# Variants of a nanobody against bacterial purine nucleoside phosphoramidase

Target, bacterial purine nucleoside phosphoramidase: MGCLFCNIISGEIPSDKVYEDDSIYVFKDIDPQAPVHLLIIPKLHISSLDEVGEEHKELLSHILLKVKDFAEEFNLEKGYRLVVNTKEDGGQSVAHLHFHLLGGRSMQWPPG

Starting nanobody, numbered sequentially along the chain: EVKLVESGGGLVQPGGSLRLSCAASGRISSKATYGWYRQTPGKQRDLVAGIFSSGATQYGDSVKGRFTISRDNTKNTVYLQMNSLKPEDTAVYYCAAWDYEPGTYELTMYWGQGTQVTVSS

The two are predicted to dock like this:
Amino acid sequence: MGCLFCNIISGEIPSDKVYEDDSIYVFKDIDPQAPVHLLIIPKLHISSLDEVGEEHKELLSHILLKVKDFAEEFNLEKGYRLVVNTKEDGGQSVAHLHFHLLGGRSMQWPPG
Amino acid sequence: EVKLVESGGGLVQPGGSLRLSCAASGRISSKATYGWYRQTPGKQRDLVAGIFSSGATQYGDSVKGRFTISRDNTKNTVYLQMNSLKPEDTAVYYCAAWDYEPGTYELTMYWGQGTQVTVSS
């Protein structure tokens, strides 16, 4: 079985890819929770946000900086939400670090 | 239980066409992603084409422009139209589906048993 997201990155499982570079892979969520719902994942397998360390600073910075580019590409000028679910109480369903970019509607409070 | 049954394989001459069908039965959501894979003896399965619930598609480089994947959600059936067939397209073709497990966001992959396509003169 292996990691679902690693298999998506390798092309063994199809994905609706939006963007790819040397360090990250971005695709549309199969079950979108907003008109725009992207998953932004590192190509490096990191199981959760709790497992990041100092060696991942440049990767995390790159991910956060790219969010602005995706917001522009998908016309999210009225705003958007970035979510990182971490472990069971955070609702993480795949053990590969991933960022949800949600937009295209008003995002409600509370978050969950 | 989800079952995928492929049909439409056979022998065809180079330059010919075939249409493969994959009938899905059992509890599978309308949001499932479907794909066709192919495998030649001694090699790993290669993704040929994928189709998402949105209607968006993905193709392997060697078949782009020649093969077309489509789906009919009312029949829970996925099709692969294969045109301009070449001897190197000879393989067992498998249908696959990716769906969420009940009650979780875990994705599950289901496989069919495969259908043989042979392209030779």

All structures and binding effects here are model predictions, and experiments might show something different.

## Step 1: F52N

Binder F52, in CDR2, rested against target P14, S15 and D16. Honestly, the F52N mutant looked like a step backward in predicted binding. It could not be placed reliably on the target, perhaps because a small amide covers less of this loop than a ring does.

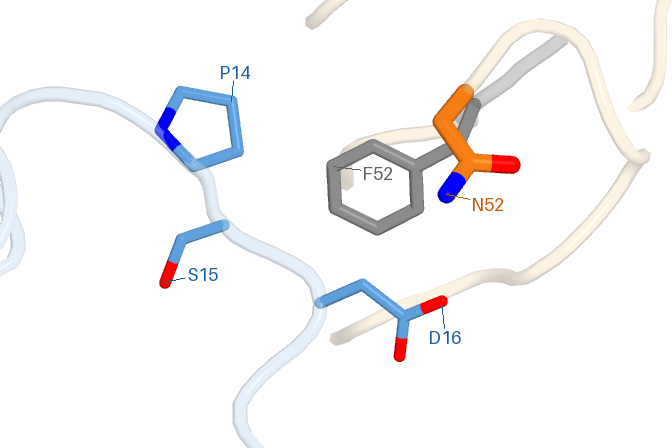
F52N laid onto the earlier pose, with the old side chain gray, the new one orange and target P14, S15 and D16 blue. Dashes in these pictures mark polar contacts in a single prediction; only those that persist from model to model count as bonds in the text.

## Step 2: F52Y+A56S

Binder F52 lay along target P14 to D16, while A56 only grazed target D16. When we introduced F52Y+A56S, what we saw was looser predicted binding. No dependable pose emerged. Each replacement added a hydroxyl that may have been hard to accommodate, but their effects could not be separated.

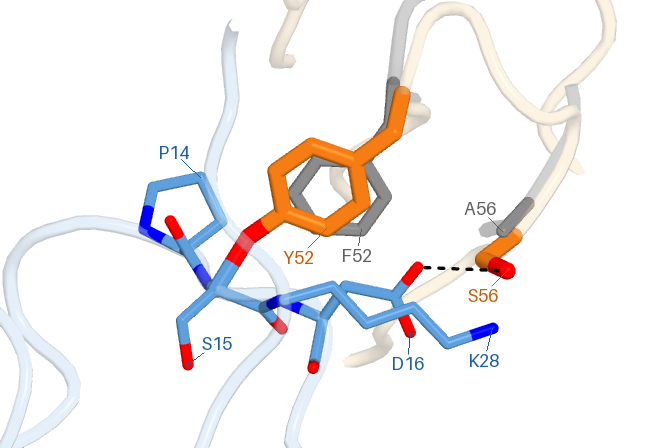
F52Y+A56S with target P14, S15, D16 and K28.

## Step 3: M109F

Binder M109, in CDR3, had no lasting contact with the target. The M109F variant was predicted to bind less strongly than the incumbent, still the starting design. Its placement was uncertain, and the contacts offered no explanation.

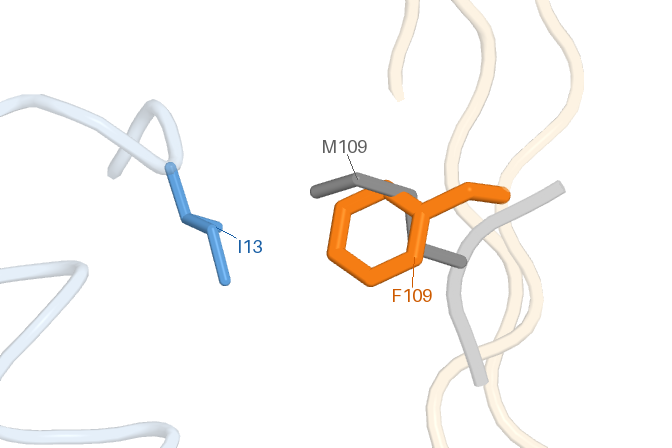
M109F with target I13.

## Step 4: M109H

The same methionine, without a steady target partner, became a polar histidine. The M109H mutant looked like a setback in the predictions. The pose was again unresolved, and the two results together hinted that rings suited this position poorly.

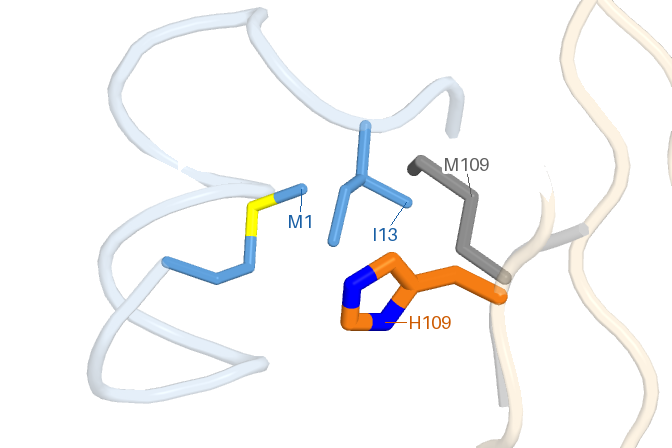
M109H with target M1 and I13.

## Step 5: T33Y+F52H

Binder T33, in CDR1, brushed target P14 and I30, and F52 covered target P14 to D16. With T33Y+F52H, we saw looser modelled binding. No reliable complex was found. Tyrosine may have been too bulky at position 33, though neither replacement was tested alone.

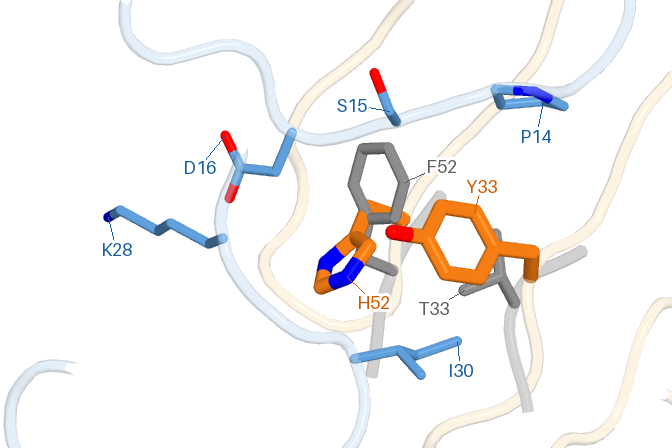
T33Y+F52H with target P14, S15, D16, K28 and I30.

## Step 6: T33P+A56D

Binder T33 only skimmed target P14 and I30, as A56 did target D16. The T33P+A56D variant was predicted to bind about as strongly as the incumbent and was not kept.

P33 settled against target I30, D56 formed a salt bridge with target K28, and binder S54 gained a hydrogen bond to target D16. However, D56 also pressed against that aspartate, so repulsion between like charges may have cancelled the gains.

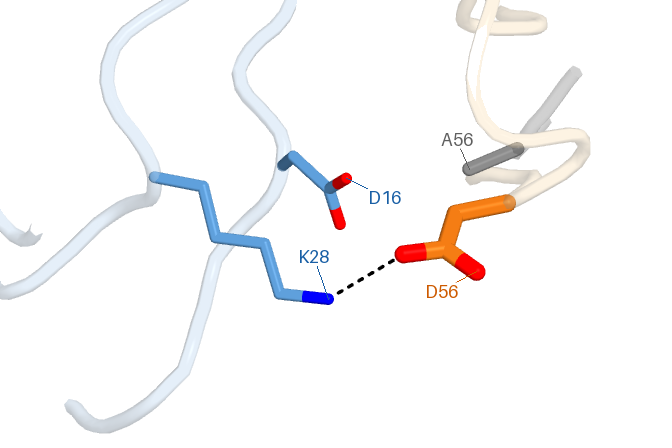
A56D with target D16 and K28.

## Step 7: T33V

Binder T33, in light contact with target P14 and I30, became valine. The T33V mutant looked like an improvement in predicted binding and became the incumbent. V33 packed against both residues. Valine keeps threonine's branched shape but has a methyl in place of the hydroxyl, which probably suited these nonpolar neighbours.

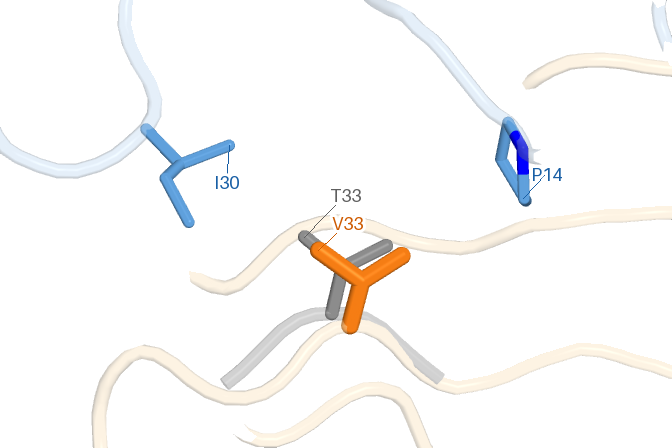
T33V with target P14 and I30.

## Step 8: F52W+Y105F

Binder F52 touched target P14 to D16, while Y105, in CDR3, lay against target L4, D29, L39 and V94. When we introduced F52W+Y105F, we saw far looser predicted binding. The variant had no trustworthy pose. The larger ring at 52, the missing hydroxyl at 105, or both could have been responsible.

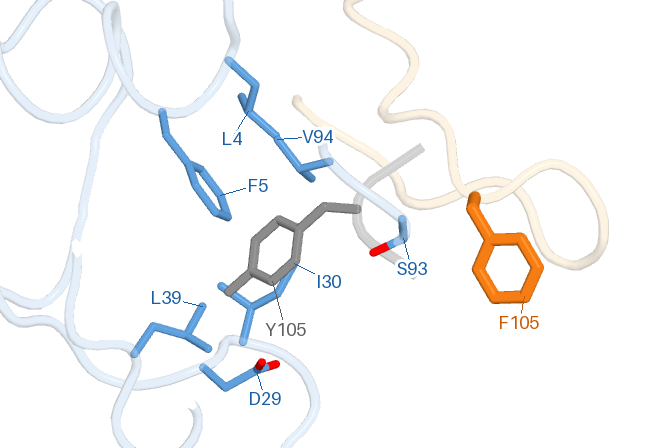
Y105F laid onto the earlier pose, with target L4, D29, L39 and V94.

## Step 9: T104Q

Binder T104, in CDR3, made no consistent target contact. The T104Q variant was expected to bind less strongly. Glutamine found no partner either, so the contacts left the loss unexplained.

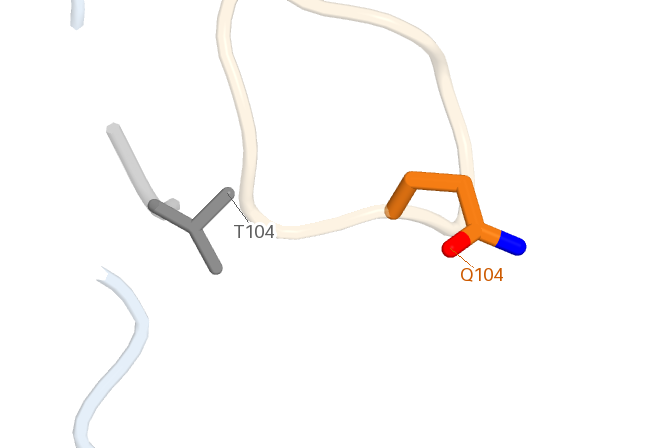
T104Q, with the old binder laid onto the new pose and no target residue close enough to draw.

## Step 10: M109D

Binder M109, still without a stable target contact, became aspartate. Honestly, the M109D mutant looked like an improvement in the predictions, and the incumbent now carried T33V+M109D. D109 made no steady contact either. Its smaller size or negative charge may have helped indirectly, but the contacts did not show how.

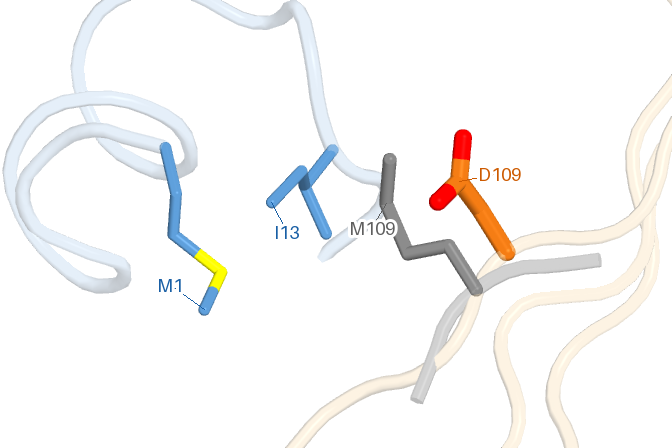
M109D with target M1 and I13.

## Step 11: F52Y

Binder F52 still rested on target P14, S15 and D16. With F52Y alone, what we saw was much looser computed binding. No convincing pose remained. Since the only addition was a hydroxyl, the site probably lacked room or a bonding partner for it at the ring's tip.

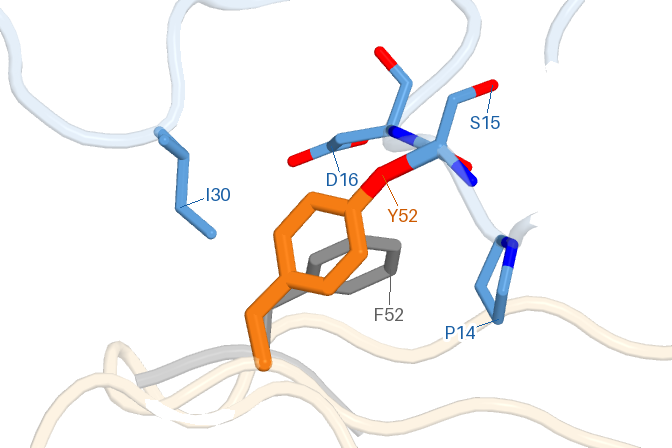
F52Y with target P14, S15, D16 and I30.

## Step 12: Y105L

In this incumbent, binder Y105 contacted target L4, F5, D29 and V94 and hydrogen-bonded to D29. The Y105L variant was predicted to bind far less strongly. It could not be positioned with confidence. Leucine is hydrophobic but lacks tyrosine's reach and hydroxyl, which this partly polar patch may have needed.

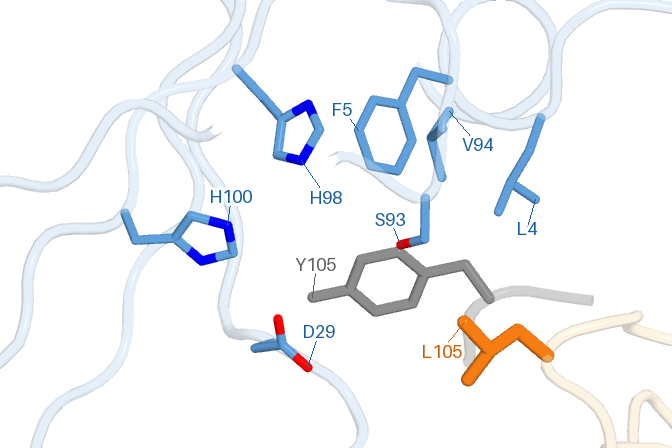
Y105L laid onto the earlier pose, with target L4, F5, D29 and V94.

## Step 13: Y105S+L107F

Binder Y105 held that same patch around target D29, and L107 leaned on target I13. The Y105S+L107F mutant looked like a large step backward in predicted affinity.

S105 touched target V94 and hydrogen-bonded to the backbone of target S93, while F107 met target L4 and I13. These contacts apparently could not make up for the tyrosine ring and its bond to target D29, although the replacements were not separated.

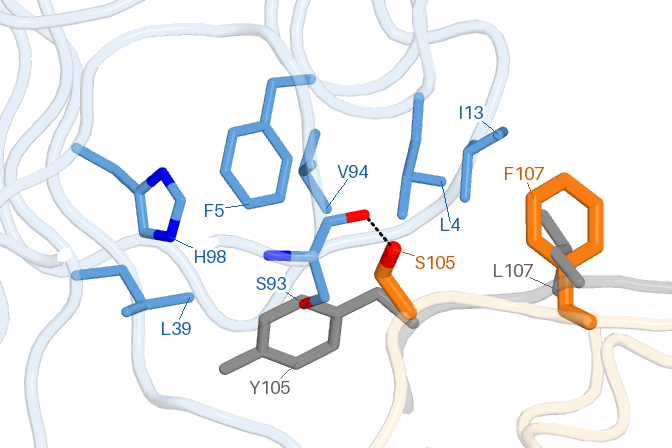
Y105S+L107F with target L4, I13, S93 and V94.

## Step 14: F52H+L107V

Binder F52 sat on target P14 to D16, and L107 on target I13. When we introduced F52H+L107V, we saw tighter predicted binding, and both replacements joined the incumbent.

H52 lay against target S15, D16 and I30, while V107 merely brushed target L4. Binder S54 gained a hydrogen bond to target D16, A56 packed against that residue, and the backbone of binder G103 bonded to target D31. Binder W98 lost contact with target P14. The smaller side chains may have let the loops settle differently, but neither could be credited alone. F52H had fared differently in step 5, with another partner and background.

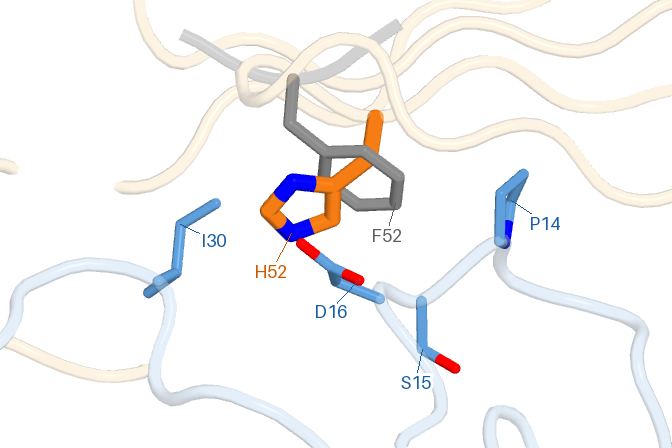
F52H with target P14, S15, D16 and I30.

## Step 15: S53I+Y105Q

Binder S53 grazed target I30, while Y105 hydrogen-bonded to target D29 and lay against D29, I30, L39 and V94. The S53I+Y105Q variant was predicted to bind less strongly.

I53 now packed against target I30, and binder D109 reached target M1. Q105, however, touched only target S93 and V94, and binder G103 lost its bond to target D31. Losing the tyrosine probably outweighed the added packing.

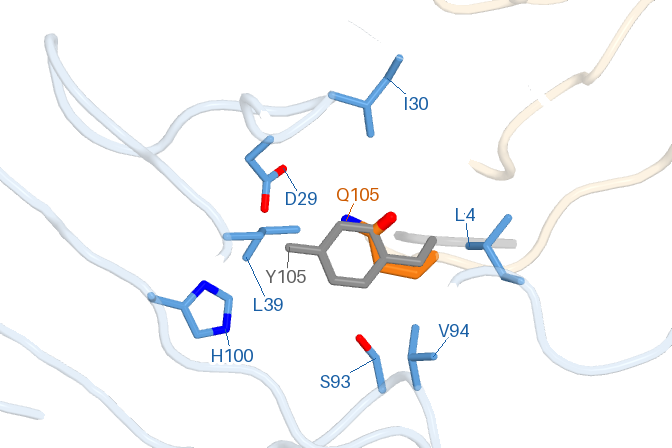
Y105Q with target D29, I30, L39, S93 and V94.

## Step 16: K31L+S54Y

Binder K31 hydrogen-bonded to the backbone of target I30, and S54 to target D16. The K31L+S54Y mutant looked like a wash in the predictions, so the incumbent stayed.

L31 rested on target I30 and D31, and Y54 kept the bond to target D16. Binder V33 and W98 regained target I30 and P14, respectively, while binder H52 lost target I30 and A56 lost target D16. The gains and losses seemingly balanced.

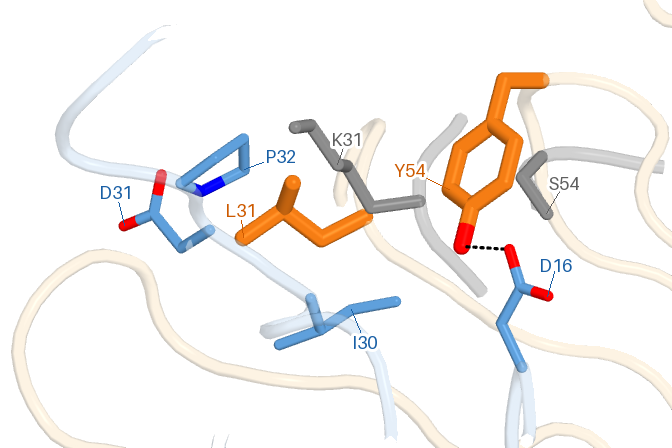
K31L+S54Y with target D16, I30, D31 and P32.

## Step 17: I28T

Binder I28, in CDR1, had no persistent target contact. With I28T, what we saw was steady predicted binding, and the replacement was not kept. T28 also lacked a partner, which probably explained the indifference. Binder K31 gained packing against target D31 without evident benefit.

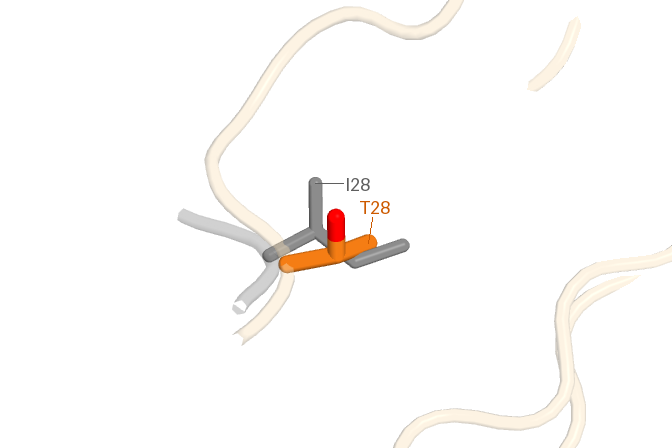
I28T, with no target residue close enough to draw.

## The resulting design

The best design carried T33V+F52H+L107V+M109D. It was predicted to bind far better than the start, with a confidently modelled interface.

Its sequence: EVKLVESGGGLVQPGGSLRLSCAASGRISSKAVYGWYRQTPGKQRDLVAGIHSSGATQYGDSVKGRFTISRDNTKNTVYLQMNSLKPEDTAVYYCAAWDYEPGTYEVTDYWGQGTQVTVSS

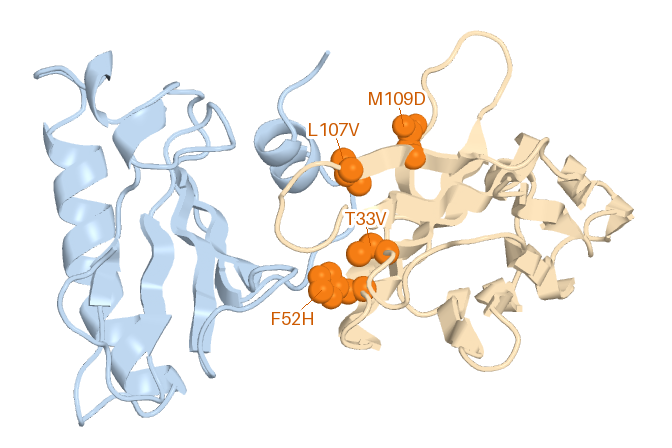
The whole final complex, with the target pale blue, the binder pale orange and the side chains that differ from the start as orange spheres.

## What this target wanted from a binder

The predictions favored a binder that covered two target loop segments, E12 to D16 and D29 to D31. Along the first, binder V33 and L47 supplied nonpolar packing for target P14, and W98 covered target E12 and I13. Binder Y37 and Q58 bonded to the backbone of target E12 and S15, and S54 offered a hydroxyl to target D16. Position 52 did best with a compact ring, either phenylalanine or, alongside V107, histidine.

Along the second, the predictions favored tyrosine at binder position 105, bonding to target D29 while packing against I30, L39 and V94. Every variant that replaced it fared worse. Binder Y100 covered target L4 and I30, and K31 and G103 added hydrogen bonds. The roles of binder Y37, L47, Q58, W98, Y100 and G103 rested on modelled contacts alone, as none was varied.

The predictions argued against asparagine or tyrosine at 52, and less clearly against tryptophan there or tyrosine at 33. An acid at 56, beside target D16, brought no net gain in the one pairing tried. Positions without steady contacts mattered too: threonine was favored over glutamine at 104, and aspartate over methionine or a ring at 109.